Researcher: The target is a mannose-6-phosphate isomerase-like protein of the cupin superfamily, from Nonomuraea.

Target sequence: MSLRRSSLCPPGYRIGTQGVSTLPPGAVSHAGRTHVHEGPEIFVIVSGAGVAHIDGTASGFAAGDVLIVEAGEEHHLEAVTEVVTAWMHLEPA

Starting nanobody, numbered sequentially along the chain: QVQLQESGGGLVQAGGSLRLSCAASGNISSIQAMGWYRQAPGKEREFVAAIINNGITGYADSVKGRFTISRDNAKNTVYLQMNSLKPEDTAVYYCASLAGRYWGQGTQVTVSS

The two are predicted to dock like this:
């Protein structure tokens, strides 16, 4: 098995803040006020499963999913199992 | 609108079992996951268990191995099988959609020693 590497940052953006978060079962992440943002936020679901709420629409997620939240969209994640995410907030370049 | 109705609570001796039911009705097609929370007097509400529409389940550490959540899709009903009950499990148990948008009225579970 060979390692394949690709950039997560699409053209026209740079990575601003970023991190890895662990949510215990039942935890609700990042529910909060939308700040004025110039770019999207990306969540890579490293492990676990739950439900994402993006602008009032609920969708299930599982490990391997990539969630894209557009600028200005209100969102939060709710963990059903323990969930590990790698996330990044993108800024215009 | 979604209505959630719990049933099956009661008084049971430690080591015993209870099965809670939560029947969902109304505009339920948008619900992606349902679960159980509980609140003991003087304590914060805490997560117990949840099930996603694809069948994946999750449990709080305090109930793992003793409680089992399941769903009957034909009846739009979620169940919580509670075995090996302890006095610490005494609480009002609430059925809820994930993120707490819809809640039942609660059912009392009391575990005596």
């Amino acid at each position: 098995m060979s390692l394949r590497r690709s950039s997560l940052c699409p053209p026209g953006y740079r990575i601003g803040t970023q991190g890895v978060s662990t949510l215990p079962p039942g935890a609700v992440s990042h529910a909060g006020r939308t700040h004025v943002h110039e770019g999207p936020e990306i969540f890579v679901i490293v492990s676990g499963a739950g439900v994402a709420h993006i602008d009032g629409t609920a969708s299930g997620f599982a490990a391997g999913d990539v969630l894209i939240v557009e600028a200005g969209e209100e969102h939060h994640l709710e963990a059903v199992t323990e969930v590990v995410t790698a996330w990044m907030h993108l800024e215009p370049a | 609108q979604v209505q959630l109705q719990e049933s099956g609570g009661g008084l049971v001796q430690a080591g015993g079992s209870l099965r809670l039911s939560c029947a969902a009705s109304g505009n339920i097609s948008s619900i992606q996951a349902m679960g159980w929370y509980r609140q003991a007097p003087g304590k914060e509400r805490e997560f117990v268990a949840a099930i996603i529409n694809n069948g994946i389940t999750g449990y709080a550490d305090s109930v793992k191995g003793r409680f089992t959540i399941s769903r009957d899709n034909a009846k739009n009903t979620v169940y919580l099988q509670m075995n090996s009950l302890k006095p610490e499990d005494t609480a009002v148990y609430y059925c809820a959609s994930l993120a707490g948008r819809y809640w039942g009225q609660g059912t009392q579970v009391t575990v005596s020693s």

Modeller: All structures and binding effects here are computed estimates that experiments would need to confirm.

Researcher: What would you expect from I52W with G58V, both in the nanobody's CDR2?

Modeller: Expect much weaker binding, with no reliable pose. I52 rests against the target's A49, G50 and V80, while G58 just grazes its V80 and T81. Both mutations add bulk, so crowding is plausible, but either could be responsible.

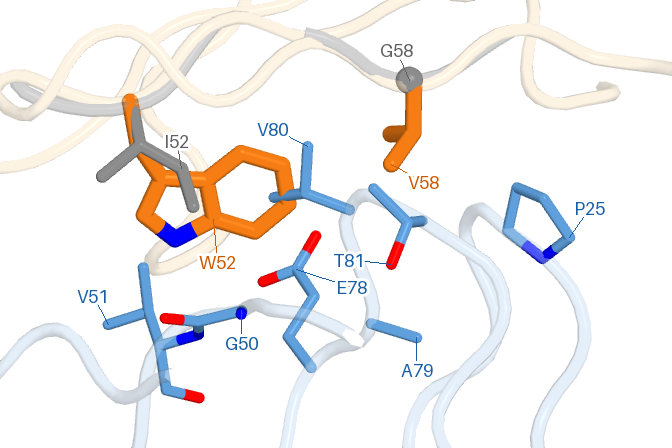
I52W and G58V overlaid on the earlier pose near G50, V80 and T81, with old side chains gray, new ones orange and target residues blue. Only one of the repeated predictions is pictured each time, with dashes for its possible hydrogen bonds; the text follows the consensus of the predictions, so the two can differ.

Researcher: Does G58W alone tighten or loosen the modelled complex?

Modeller: It loosens it greatly, leaving no dependable pose. Glycine's faint contact with the target loop carrying V80 and T81 may reflect a tight space that cannot take tryptophan.

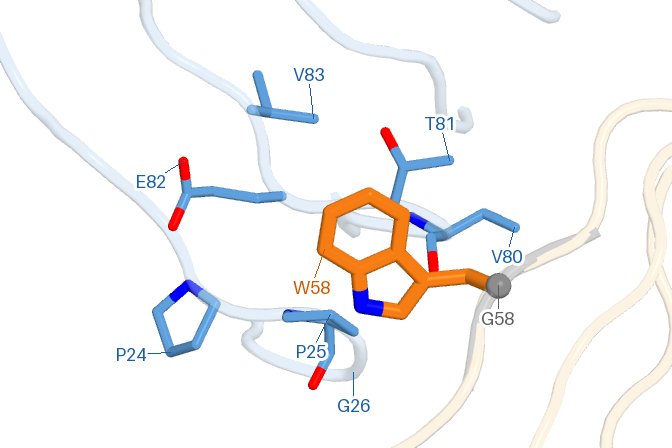
G58W overlaid on the earlier pose near target P25, V80 and T81.

Researcher: Is predicted binding worse or better with T57P, next door?

Modeller: Better, and this candidate becomes the incumbent, the design to beat. Threonine and proline both only brush the target's V80 and T81, so the contacts don't explain the gain.

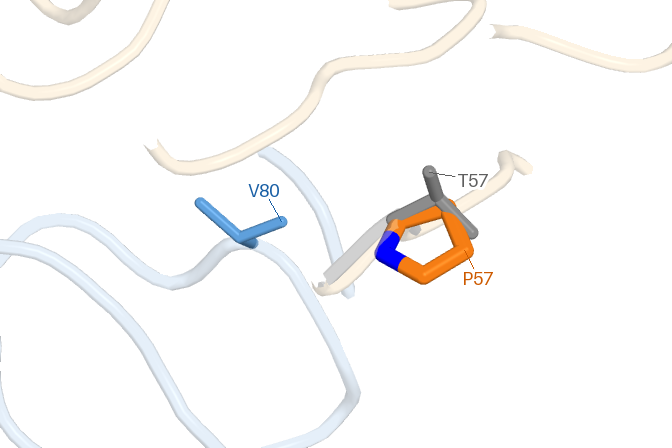
T57P beside target V80.

Researcher: Does L98H in CDR3 make the binder stickier?

Modeller: Yes, it is predicted to be stickier, and we keep it. Leucine lies against the target's E78, whereas histidine lies against its H53. A polar ring may suit these polar strand residues better than a purely hydrophobic side chain.

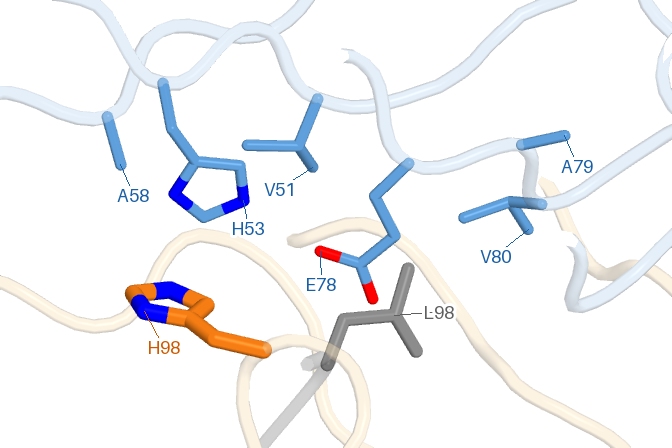
L98H near target V51, H53 and E78.

Researcher: Could P57A weaken the interaction?

Modeller: Unlikely; predicted binding stays similar, and the incumbent keeps proline. Alanine makes the same faint contacts with the target's V80 and T81. The earlier gain may therefore owe more to losing threonine than to proline's rigidity.

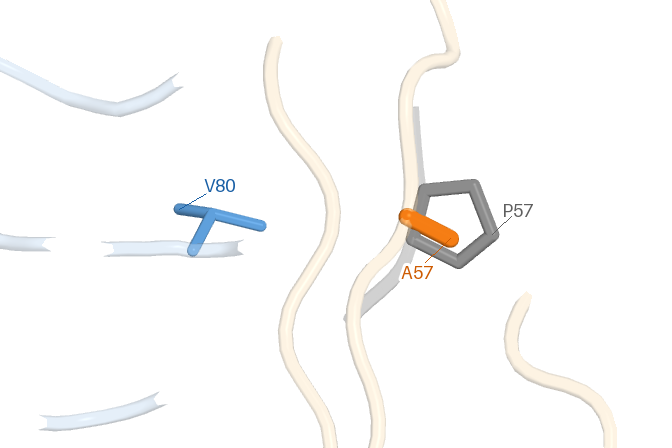
P57A beside target V80.

Researcher: What should we expect from A99P in CDR3?

Modeller: Expect far weaker binding, without a credible pose. A99 sits against the target's E78 and hydrogen-bonds to it through the backbone. Proline lacks an amide hydrogen and restricts the backbone, so it probably disrupts that arrangement.

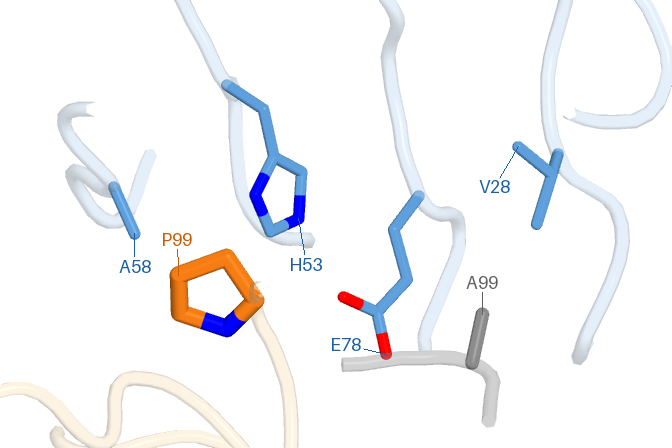
A99P overlaid on the earlier pose near target H53 and E78.

Researcher: In the model, does G58S tighten or loosen the complex?

Modeller: It loosens it sharply, and no convincing pose emerges. Even small, polar serine fails beside the target's V80 and T81. That suggests there is no room for a side chain, or that the backbone needs a shape glycine adopts most easily.

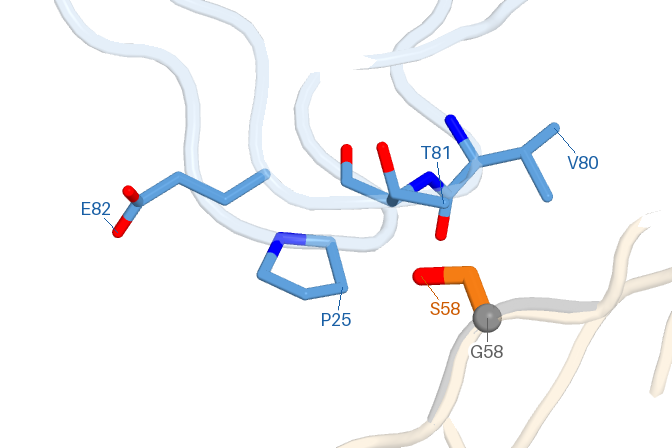
G58S overlaid on the earlier pose near target V80 and T81.

Researcher: Is binding worse or better with A33Y in CDR1?

Modeller: Far worse in the prediction, with the pose left uncertain. Alanine lightly touches the target's V51, E78 and V80, and tyrosine's ring is probably too large to fit among them.

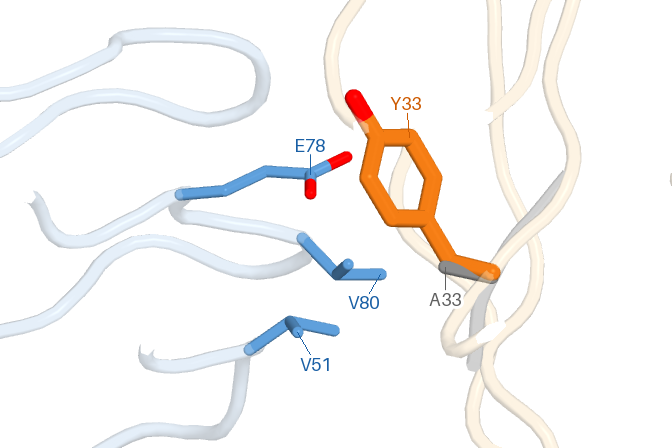
A33Y overlaid on the earlier pose near target V51, E78 and V80.

Researcher: Do Q32E in CDR1 and G58T make the binder stickier?

Modeller: No, much less sticky by the model, which finds no trustworthy pose. Q32E puts a charge where glutamine meets the target's nonpolar V51 and A58. G58T removes the glycine beside its V80 and T81, which could be enough alone, so glutamate's effect is unknown.

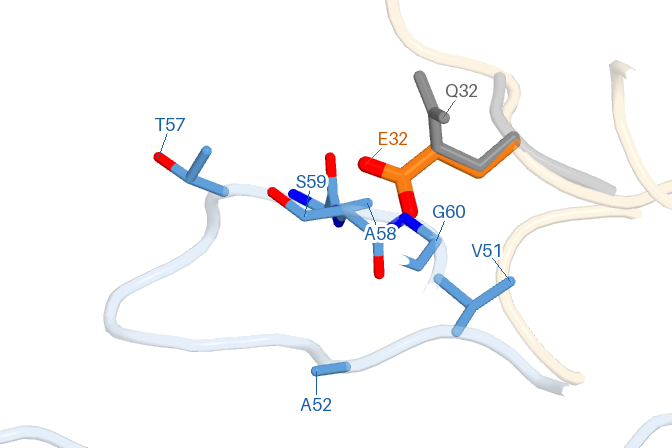
Q32E overlaid on the earlier pose near target V51, A58 and S59.

Researcher: Could A50M with P57H, both in CDR2, weaken the interaction?

Modeller: Yes, the pair is predicted to weaken it. Methionine contacts the target's V80 as alanine does, and histidine, like proline, only skims V80 and T81. The extra bulk gains no new partners, though neither mutation can be singled out.

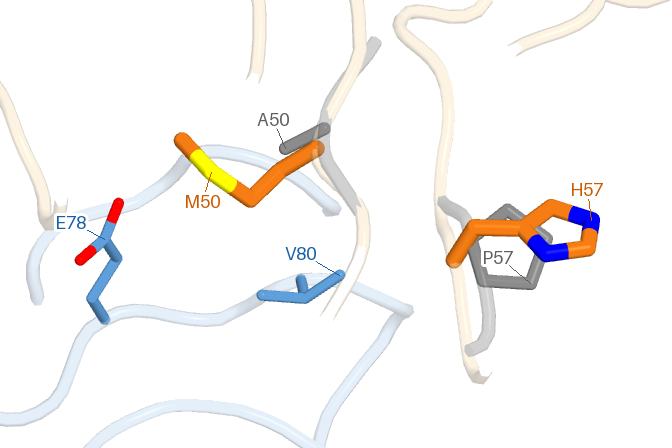
A50M and P57H near target E78 and V80.

Researcher: What would you expect from Q32K?

Modeller: Expect roughly unchanged binding, so the incumbent stands. Lysine lies against the target's V51 and A58 just as glutamine does. Their shared methylene stretch may matter more here than the group at the tip.

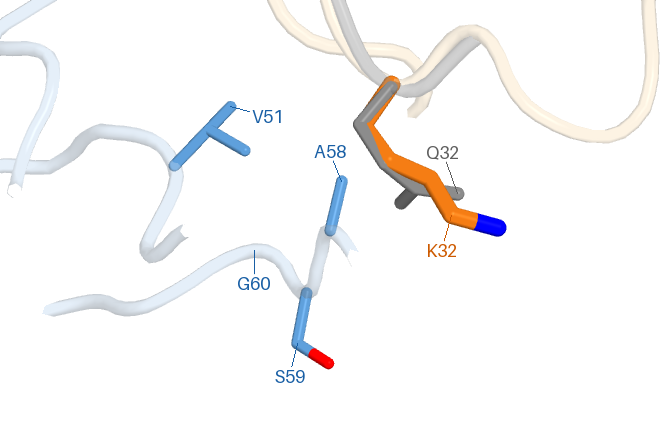
Q32K near target V51, A58 and S59.

Researcher: Do I28P in CDR1 and G100K in CDR3 tighten or loosen the modelled complex?

Modeller: They loosen it. Position 28 has no lasting target contact either way. Unlike glycine, lysine reaches the target's E78, but only marginally, despite their opposite charges. Meanwhile the binder's H98 gains contact with target V51, and its A99 stops packing against E78. Either mutation might be shifting CDR3.

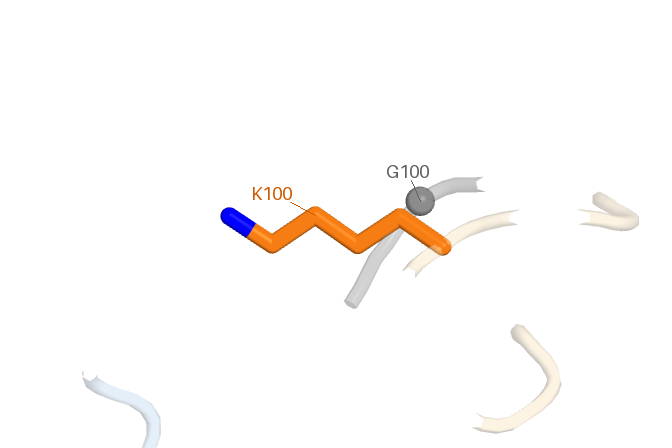
G100K, with no target residue close enough to be drawn.

Researcher: Is predicted binding worse or better with A33N?

Modeller: Neither; it is about the same, and alanine stays. Asparagine turns light touches into packing against the target's V51 and a hydrogen bond to its E78. The cost of taking polar groups out of water may cancel the benefit.

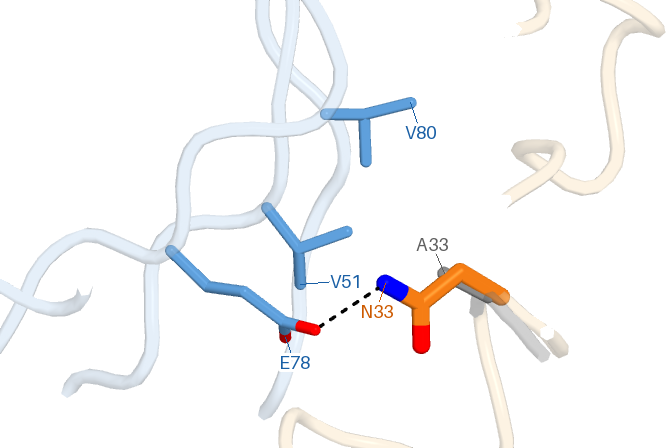
A33N among target V51, E78 and V80.

Researcher: Do A50V and Y59F in CDR2 make the binder stickier?

Modeller: No, predicted binding is far weaker, and no clear pose is found. A50 already sits against the target's V80, so branched valine may crowd it. Y59, which grazes target P25 and V80, also loses its hydroxyl, and the two effects can't be separated.

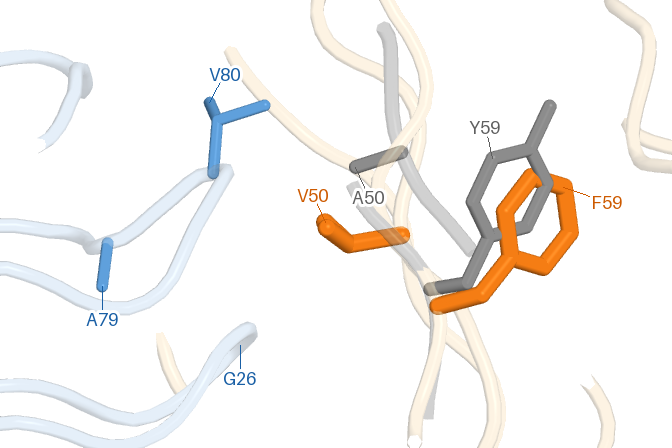
A50V and Y59F near target G26, A79 and V80.

Researcher: Could A33S with I52L weaken the interaction?

Modeller: Unlikely; the model says they strengthen it, making this candidate the incumbent. Serine adds a hydrogen bond to the target's E78 with little extra bulk. Leucine keeps isoleucine's contacts with target A49, G50 and V80 in a different shape. Either could drive the gain, and A33N shows that bonding to E78 is no guarantee.

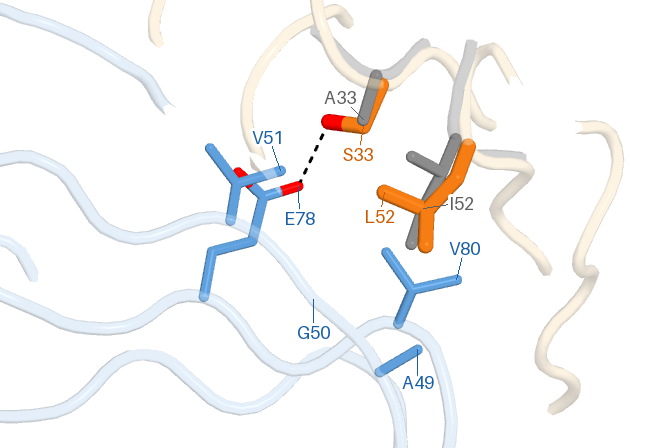
I52L and A33S near target A49, G50, E78 and V80.

Researcher: What would you expect from P57A with G58P?

Modeller: Expect much weaker binding, in a shifted pose. Position 57 loses its faint contacts, while P58 presses on the target's A49 and T81. The binder's Y37 gains a hydrogen bond to the backbone of target V80, F47 meets T81, and L52 meets G60. But binder S33 loses its bond to E78, and F47 leaves P25 and G26. Since P57A alone changed little earlier, G58P is the likelier cause.

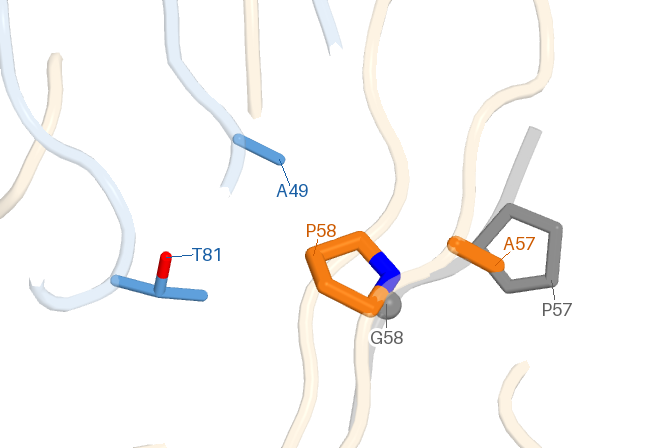
G58P and P57A near target A49 and T81, with the old binder laid onto the new pose.

Researcher: Does I56L in CDR2 tighten or loosen the complex?

Modeller: It loosens the modelled complex. Isoleucine rests on the target's A49, whereas leucine meets T81 instead. Moving the branch point seems to trade a nonpolar strand contact for a less useful one on a more polar loop residue.

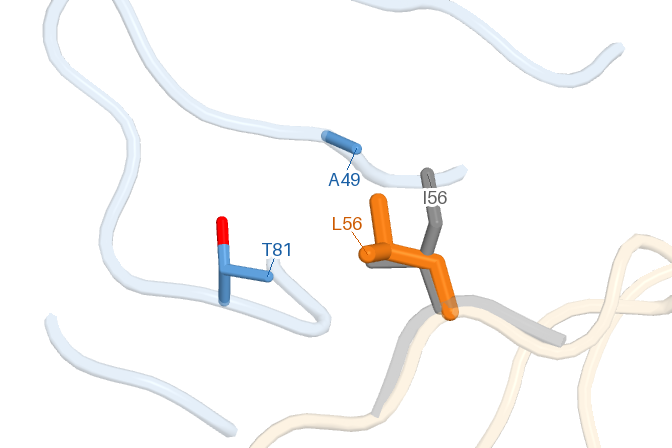
I56L near target A49 and T81.

Researcher: Is binding worse or better with L52F?

Modeller: Far worse by prediction, with no well-supported pose. Leucine fits against the target's A49, G50 and V80, where a rigid aromatic ring is probably too bulky. That is consistent with the earlier candidate containing I52W.

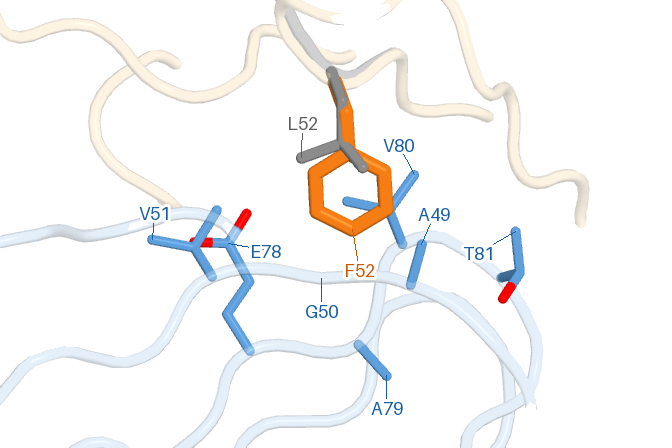
L52F overlaid on the earlier pose near target A49, G50 and V80.

Researcher: Which design is best overall?

Modeller: The one carrying A33S, I52L, T57P and L98H. It is predicted to bind far better than the start, with moderate confidence in its interface.

Final sequence: QVQLQESGGGLVQAGGSLRLSCAASGNISSIQSMGWYRQAPGKEREFVAAILNNGIPGYADSVKGRFTISRDNAKNTVYLQMNSLKPEDTAVYYCASHAGRYWGQGTQVTVSS

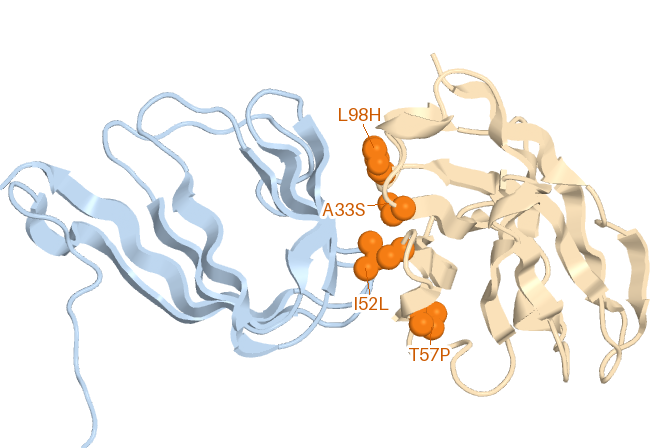
The whole final complex, with the target pale blue, the binder pale orange and side chains that differ from the start as orange spheres.

Researcher: What does this target want from a binder?

Modeller: The predictions favor compact nonpolar side chains around the target's A49, G50 and V80, supplied by the binder's A50, L52 and I56. Framework F47 covers the target's P25 and G26, and glutamine or lysine at binder position 32 covers its V51 and A58. On the polar side, they favor binder H98 against target H53, and small residues facing E78: A99, plus S33, though serine's benefit appears only alongside L52. Proline or alanine suits binder position 57.

They argue against aromatic rings at binder positions 33 and 52, leucine at 56, proline at 99 and, more tentatively, enlarging A50. Above all, they favor keeping the binder's G58, since every candidate replacing it fares far worse.